The starting design is a 113-residue nanobody that sits against the helices of a coiled-coil protein from Legionella. All structures and outcomes described here come from a structural model, so they are plausible predictions that no experiment has checked.

Target sequence: MSVINIKPISEIYLRVRGELKLLKIALVKKDLKKIMRHRTTLHSLTTDFEISLKNNEKDLLIHYRIKEASKSLLMLVQSTLHTASHYLSMNLSCL

Starting nanobody: QVQLVESGGGLVQPGRSLRLSCAASGYDISSRVSAWYRQAPGKQRELVASIWISGLTIYADSVKGRFTISRDNGKNTVYLQMNSLKPEDTAVYYCNVGGGEYWGQGTQVTVSS

This is the structural model for those sequences.
């Protein structure tokens, strides 16, 4: 059983958190262009995070310790994407 | 283009089970997150469960241990198995894919003694 390397997971985790913050700021400022951009980037980073989770799932100890942080992060991603999608659907009349 | 067809709702007694289905067309459910939300009268819509492309599942605290989200990529369908139903589970249940991008019309679940 190989030892899981959590360094790449923590780096991607921080990138997702950073993009969440930027999207939340864009939502507060009602900046449609930044909301669209950061939503797209957040989707991409979240996919990278999910791939990293899958590639490292063989280490049972690391999976147990990472699970709560991952669930918390993905709940925030889902909530923020939901808010962004709702805002865009109400404010993009020409698309 | 994209259609989400929900089924499986109904009126049931407390303690019984229901299985909701959300069949997607025009969209590949394996490519992004799928979720079930619910909205009771006078309340905000809330997340019930989600299943992510990694296979990770997330549940609201109120349904943990009773509800199970799953998917069948071959049938392009997302399921919500609801066991040990309670009156407080009464709501319209909505299927959602793509992190809020597409929604079904909703299916009513009523749990009443």
């Amino acid at each position: 059983m190989s030892v899981i390397n959590i360094k790449p997971i923590s780096e991607i985790y921080l990138r997702v958190r950073g993009e969440l913050k930027l999207l939340k700021i864009a939502l507060v400022k009602k900046d449609l262009k930044k909301i669209m951009r950061h939503r797209t980037t957040l989707h991409s980073l979240t996919t990278d995070f999910e791939i990293s989770l899958k590639n490292n799932e063989k280490d049972l100890l690391i999976h147990y310790r990472i699970k709560e942080a991952s669930k918390s992060l993905l709940m925030l991603v889902q909530s923020t994407l939901h808010t962004a999608s709702h805002y865009l659907s109400m404010n993009l009349s020409c698309l | 283009q994209v259609q989400l067809v929900e089924s499986g709702g109904g009126l049931v007694q407390p303690g019984r089970s229901l299985r909701l289905s959300c069949a997607a067309s025009g969209y590949d459910i394996s490519s992004r997150v799928s979720a079930w939300y619910r909205q009771a009268p006078g309340k905000q819509r809330e997340l019930v469960a989600s299943i992510w492309i990694s296979g990770l599942t997330i549940y609201a605290d109120s349904v943990k241990g009773r509800f199970t989200i799953s998917r069948d990529n071959g049938k392009n369908t997302v399921y919500l198995q609801m066991n040990s139903l309670k009156p407080e589970d009464t709501a319209v249940y909505y299927c959602n894919v793509g992190g809020g991008e597409y929604w079904g019309q909703g299916t009513q679940v009523t749990v009443s003694s």

Residues are numbered sequentially along each chain, not by an antibody scheme. The binder's CDR2 loop supplies much of the starting interface. Its Trp52 lies against target Thr46, Glu50, Leu74, Val77 and Gln78, while its Ser50 hydrogen-bonds to target Gln78, and its Ile53 and Ser54 to target Glu50. Binder Arg32 in CDR1 rests on target His43, and the backbone of Gly99 in CDR3 bonds to target Ser85. Each variant alters the current lead, meaning the best design so far, and is compared with it.

What happens on changing binder Leu56, which rests against target Lys71, to Tyr?

Prediction: The variant scores far below the starting design, and no reliable placement on the target emerges. The larger, stiffer ring may not fit with the loop seated as it is here.

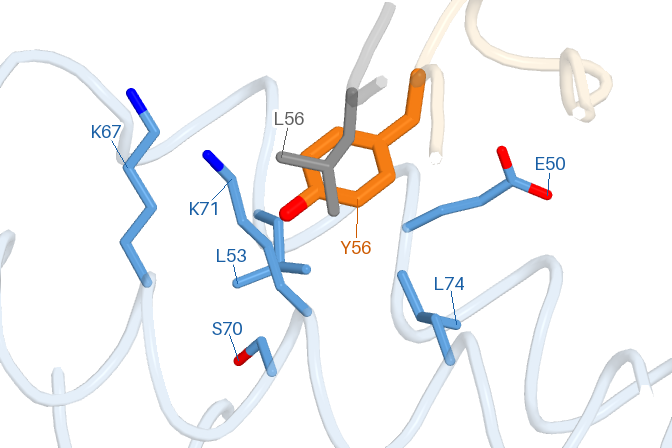
Leu56 to Tyr near target Leu53, Lys67, Lys71 and Leu74, with the old side chain in gray, the new one in orange and target residues in blue. Throughout, dashed lines are the polar contacts of just the one model drawn; the text counts only contacts that most of the models share.

What about Trp52 to Pro, Ser54 to Leu and Glu101 to Asp together? Trp52 covers the patch around target Leu74, Ser54 bonds to target Glu50, and Glu101 grazes target Arg39 and Ser85.

Prediction: The combination is computed to be highly unfavorable, with no dependable binding arrangement. Losing both an aromatic surface and a hydrogen-bonding hydroxyl could undermine CDR2, though the effects cannot be separated.

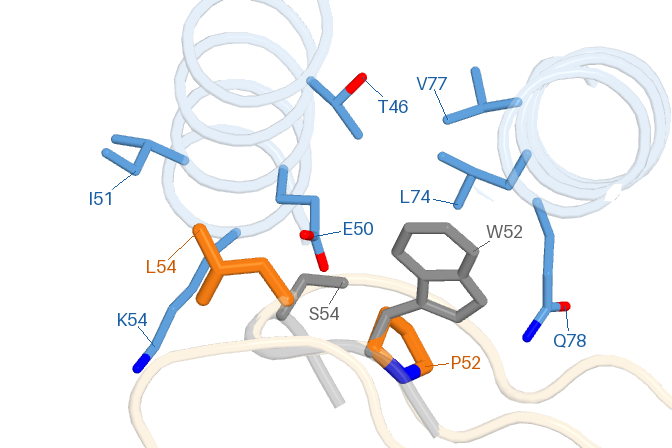
Trp52 to Pro and Ser54 to Leu, overlaid on the earlier pose beside target Glu50, Leu74 and Gln78.

How does the binder fare with Ala35 to Asp, Thr57 to Ser and Glu101 to Arg? The old residues only brush the target: Ala35 at Gln78, Thr57 at Lys71, and Glu101 at Arg39 and Ser85.

Prediction: A much weaker binder is expected, and its position is uncertain. One possible cost is placing a charge where the small alanine may be sheltered from water.

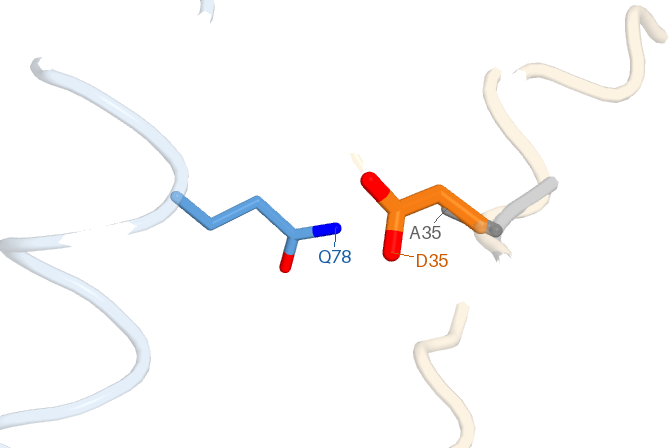
Ala35 to Asp, overlaid on the earlier pose beside target Gln78.

What follows from Gly98 to Ser, at a CDR3 position that skims target Arg39 and His43?

Prediction: This variant scores below the starting design and finds no convincing seat. Glycine allows backbone shapes that serine resists, which may matter in this version of the loop.

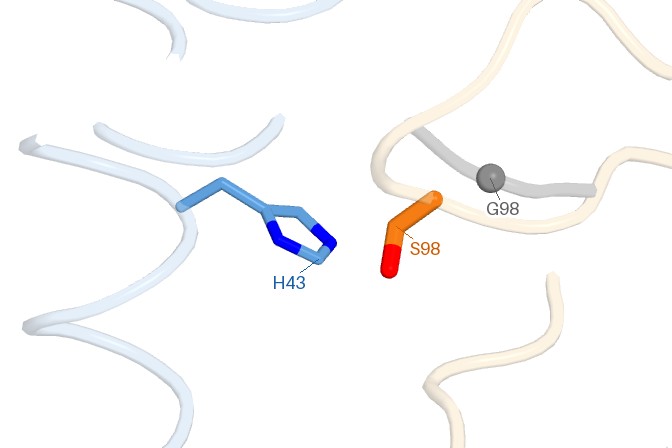
Gly98 to Ser beside target His43.

And Trp52 to Tyr alone, exchanging the ring that contacts target Thr46, Glu50, Leu74, Val77 and Gln78?

Prediction: The substitution is computed to be strongly unfavorable, so the starting design remains the current lead. The new contacts are unresolved, but tyrosine's hydroxyl may be poorly suited to this partly nonpolar patch.

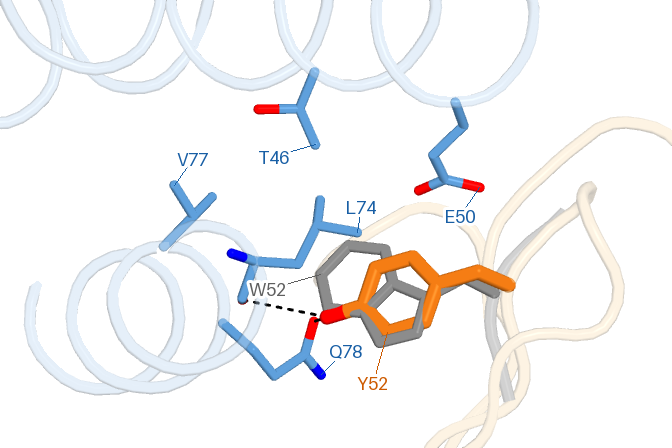
Trp52 to Tyr among target Thr46, Glu50, Leu74, Val77 and Gln78.

What comes of combining Trp52 to Phe, Gly99 to Tyr and Glu101 to Arg? Trp52 occupies that same patch, Gly99 bonds through its backbone to target Ser85, and Glu101 hardly reaches target Arg39 and Ser85.

Prediction: This variant is expected to be a stronger binder and becomes the current lead. Tyr99 lies against target His43, Thr46, Gln78 and Leu81 and hydrogen-bonds to Glu50. Phe52 retains target Glu50 and Leu74, Arg101 makes no lasting contact, and binder Arg32 leaves target His43. The surface newly covered by Tyr99 probably helps, although no single substitution can be credited.

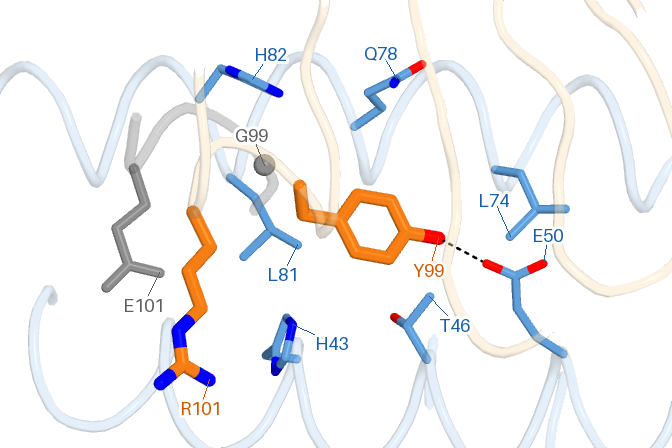
Gly99 to Tyr and Glu101 to Arg, with target His43, Thr46, Glu50, Gln78 and Leu81.

What is the effect of Phe52 to Tyr, Ser54 to Asn and Ile58 to Gln? Phe52 meets target Glu50 and Leu74, Ser54 now touches target Leu53, and Ile58 leans on target Lys71 and Met75.

Prediction: The variant scores far below the current lead and cannot be placed reliably. Making two hydrophobic contact residues more polar may spoil the fit of CDR2.

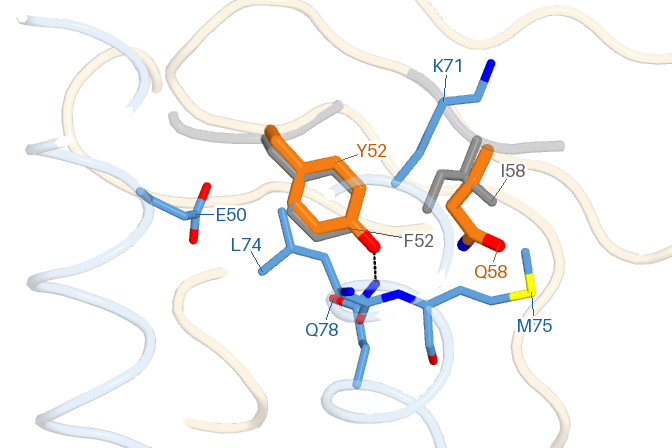
Phe52 to Tyr and Ile58 to Gln near target Glu50, Lys71, Leu74 and Met75.

How about Phe52 to Lys, replacing the ring beside target Glu50 and Leu74?

Prediction: A weaker binder is expected. Lys52 keeps both neighbors, and it and binder Tyr37 gain hydrogen bonds to target Gln78, while binder Ile53 stops packing against target Glu50. No salt bridge to Glu50 appears, and the new bonds probably fail to repay the cost of partly burying a charge.

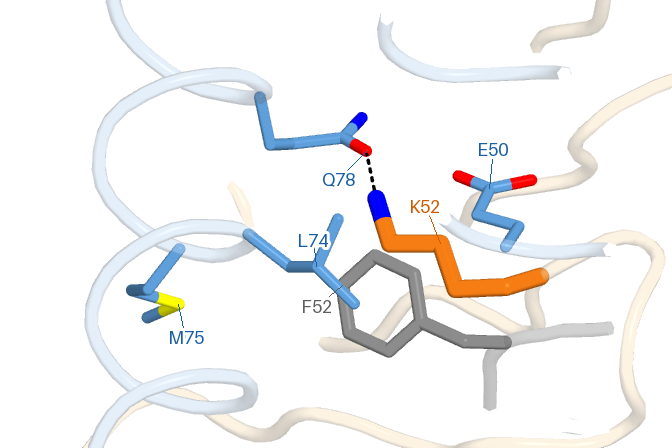
Phe52 to Lys among target Glu50, Leu74, Met75 and Gln78.

What does Arg32 to Asp do, given that this arginine has no consistent target contact in the current lead?

Prediction: The charge reversal is computed to be highly favorable and is carried forward. Asp32 hydrogen-bonds to target His43. Contacts also shift elsewhere: binder Leu47 meets target Met75, and binder Ser54 trades target Leu53 for Ile51 and a bond to Glu50. A short acidic side chain plausibly suits target His43 and nearby Arg39 better than a long positive one.

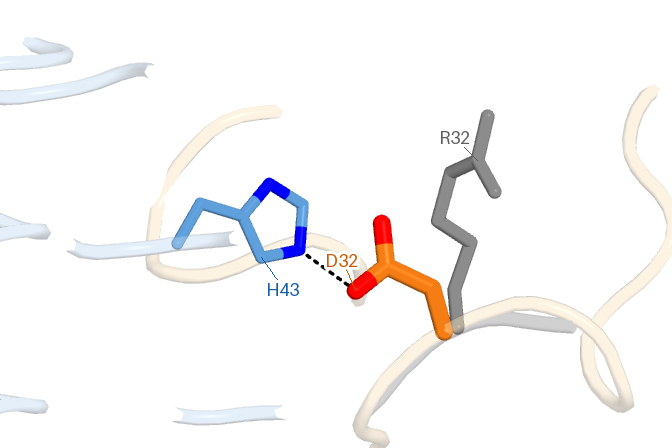
Arg32 to Asp beside target His43, with the old binder overlaid on the new pose.

What if the substitution is Ile53 to Met, where the binder's backbone bonds to target Glu50?

Prediction: The variant scores about level with the current lead and is not kept. Met53 preserves the bond and adds contact with target Ile51. This position seems to work mainly through its backbone.

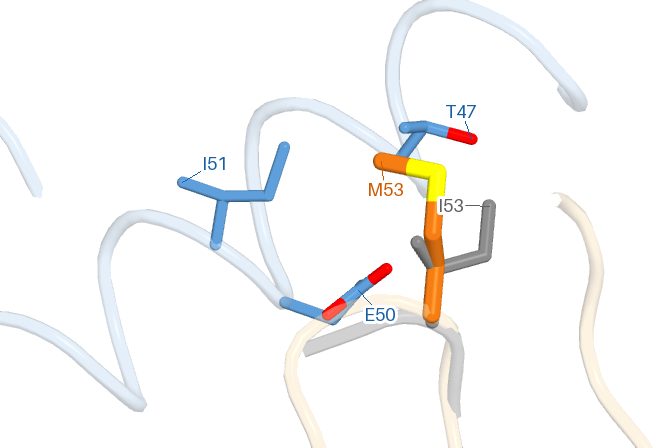
Ile53 to Met near target Thr47, Glu50 and Ile51.

How does Val33 to Ile turn out, at a position just within reach of target Gln78?

Prediction: It is computed to be roughly neutral, and valine stays. Ile33 settles against Gln78 and binder Ser54 against target Glu50, but binder Leu47 loses target Met75, so the changes may cancel.

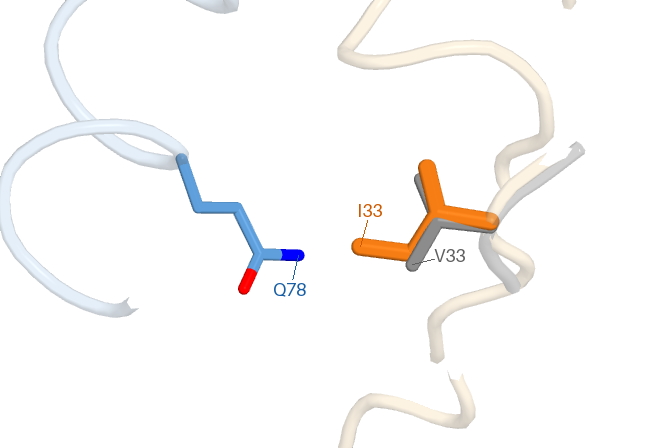
Val33 to Ile beside target Gln78.

What results from Phe52 to Trp, Tyr99 to Gly and Arg101 to Asp? Phe52 touches target Glu50 and Leu74. Tyr99 covers target His43, Gln78 and Leu81 and makes a backbone bond to Ser85, which binder Arg101 grazes.

Prediction: The variant is expected to be a far weaker binder. Trp52 adds target Thr46 and Gln78, and Asp101 forms a salt bridge with target Arg39, but Gly99 keeps only the backbone bond. The additions apparently cannot replace the tyrosine ring and the contacts lost at binder Ser54 and Leu56.

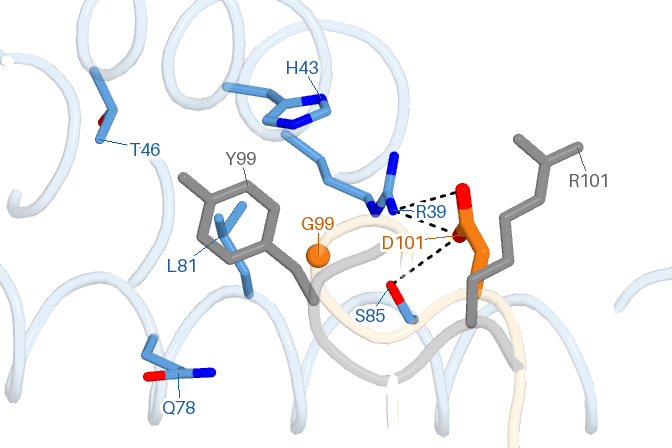
Tyr99 to Gly and Arg101 to Asp, with target Arg39, His43, Gln78, Leu81 and Ser85.

What about Ile58 to Ser, where isoleucine now lies against target Lys71 and Leu74?

Prediction: Little change in binding is expected, and the current lead stands. Ser58 touches target Met75 instead, and neighboring CDR2 contacts rearrange, perhaps compensating for the smaller side chain.

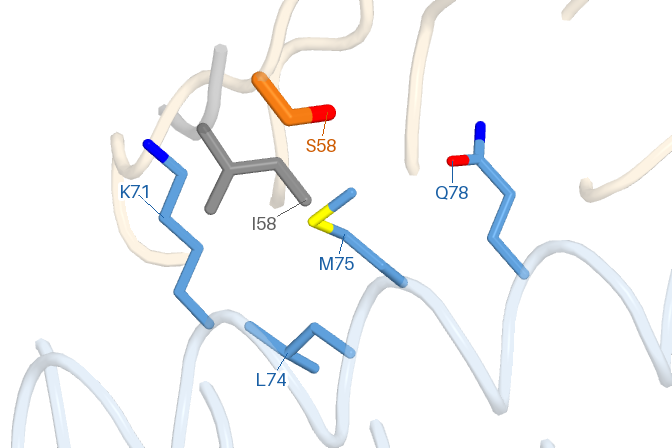
Ile58 to Ser near target Lys71, Leu74 and Met75.

How does Gly98 to Ser fare in this design, where the glycine backbone bonds to target Arg39?

Prediction: It scores about the same as the current lead and is not adopted. Ser98 maintains the bond. The substitution was unfavorable in the starting design, which suggests that the altered loop or its seating now accommodates a small side chain.

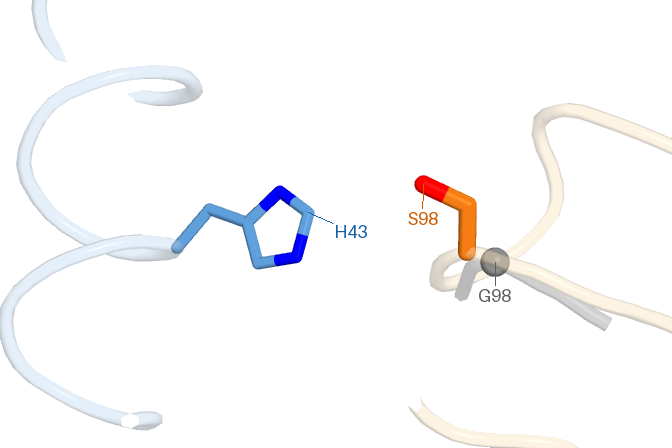
Gly98 to Ser, shown with target His43.

What happens with Ser31 to Thr, Phe52 to Tyr and Tyr99 to Gly? Ser31 has no stable target partner, Phe52 contacts target Glu50 and Leu74, and Tyr99 spans target His43, Gln78 and Leu81.

Prediction: Together they are computed to be very unfavorable. Thr31 remains unengaged, Tyr52 adds a hydrogen bond to target Gln78, and Gly99 holds only its backbone bond to target Ser85. The missing ring at 99 and the added hydroxyl at 52 could both contribute.

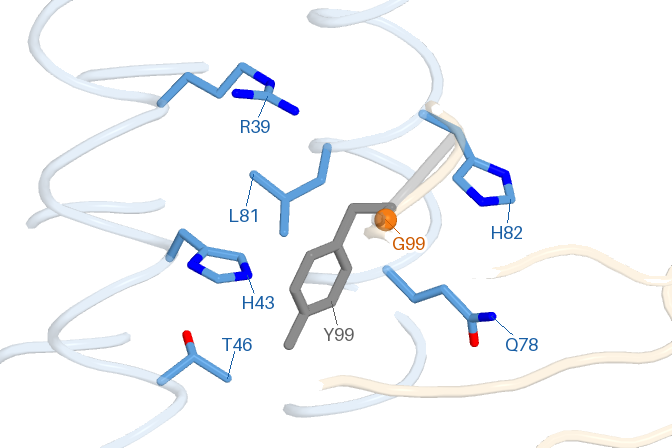
Tyr99 to Gly among target His43, Thr46, Gln78 and Leu81.

What does Leu56 to Tyr do here, with the leucine resting on target Glu50 and Leu53?

Prediction: The variant scores above the current lead and replaces it. Tyr56 stretches across target Leu53, Lys54, Glu57 and Leu74, and binder Ser54 gains a bond to the backbone of target Glu50. Meanwhile binder Gly98 loses its bond to target Arg39, and binder Asp61 approaches the similarly charged target Glu68. The same substitution scored far below the starting design, where Leu56 faced target Lys71, so the intervening changes probably turn this position toward a surface with room for a ring.

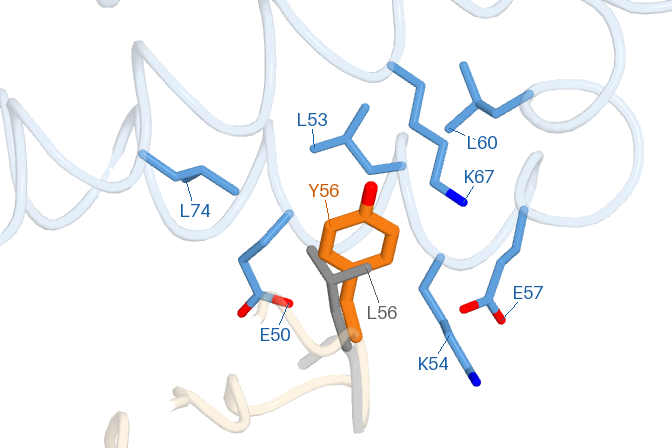
Leu56 to Tyr among target Leu53, Lys54, Glu57 and Leu74.

What comes of Val33 to Ala, Tyr56 to Ile and Tyr99 to Gly? Val33 brushes target Gln78, Tyr56 covers target Leu53, Lys54, Glu57 and Leu74, and Tyr99 meets target His43, Gln78 and Leu81.

Prediction: This is expected to be a much weaker binder. The nanobody shifts, leaving Ala33 without a steady partner, Ile56 against target Lys71, and the Gly99 backbone bonded to target Arg39 and Ser85. Removing both rings likely deprives two loops of their broad contact surfaces.

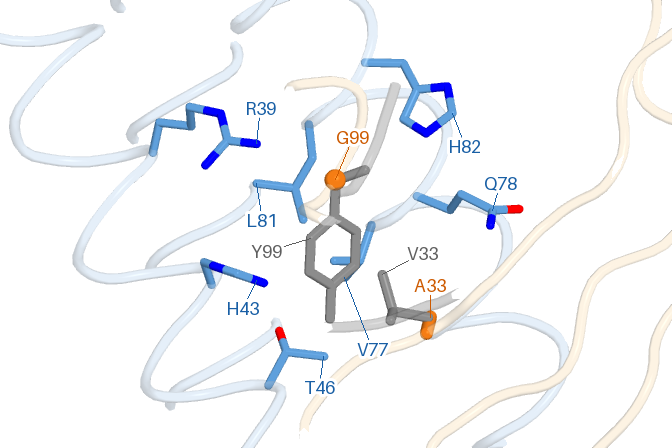
Tyr99 to Gly and Val33 to Ala, with target Arg39, His43, Gln78 and Leu81.

The best design overall carries Arg32 to Asp, Trp52 to Phe, Leu56 to Tyr, Gly99 to Tyr and Glu101 to Arg. It scores far above the starting design, and its interface is modelled with confidence.

Final nanobody: QVQLVESGGGLVQPGRSLRLSCAASGYDISSDVSAWYRQAPGKQRELVASIFISGYTIYADSVKGRFTISRDNGKNTVYLQMNSLKPEDTAVYYCNVGYGRYWGQGTQVTVSS

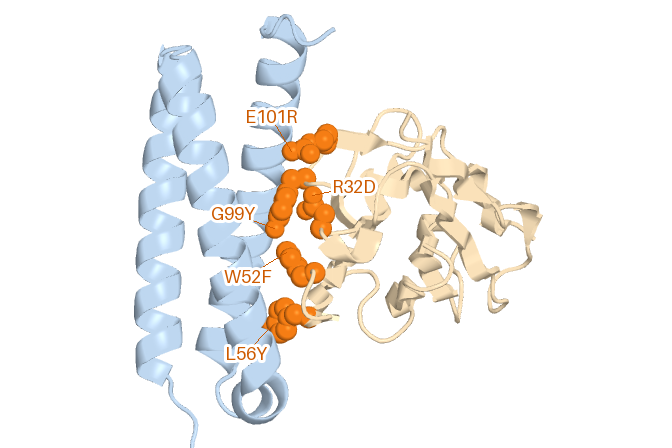
The final complex, with the target in pale blue, the binder in pale orange and side chains that differ from the start as orange spheres.

What, then, does this target want from a binder?

The predictions favor aromatic side chains laid against its helices, supported by hydrogen bonds from CDR2 to target Glu50 and Gln78. On the binder, that means Phe52 against target Glu50 and Leu74, and Tyr99 over target His43, Gln78 and Leu81. Every variant that restores Gly99 scores far lower, though always with other substitutions present. A short acidic residue at binder position 32, facing target His43, gives the largest gain from a single substitution. Tyr56 is favored in the later setting, where it reaches target Leu53, Lys54 and Glu57.

Binder positions 33, 53, 58 and 98 each tolerate a substitution in the design carrying Asp32, while Arg101 has no demonstrated benefit and ends up near the positive target Arg39. The predictions argue against Tyr or Lys at binder position 52, against Arg at 32, and against giving up ring packing in exchange for an extra hydrogen bond or salt bridge.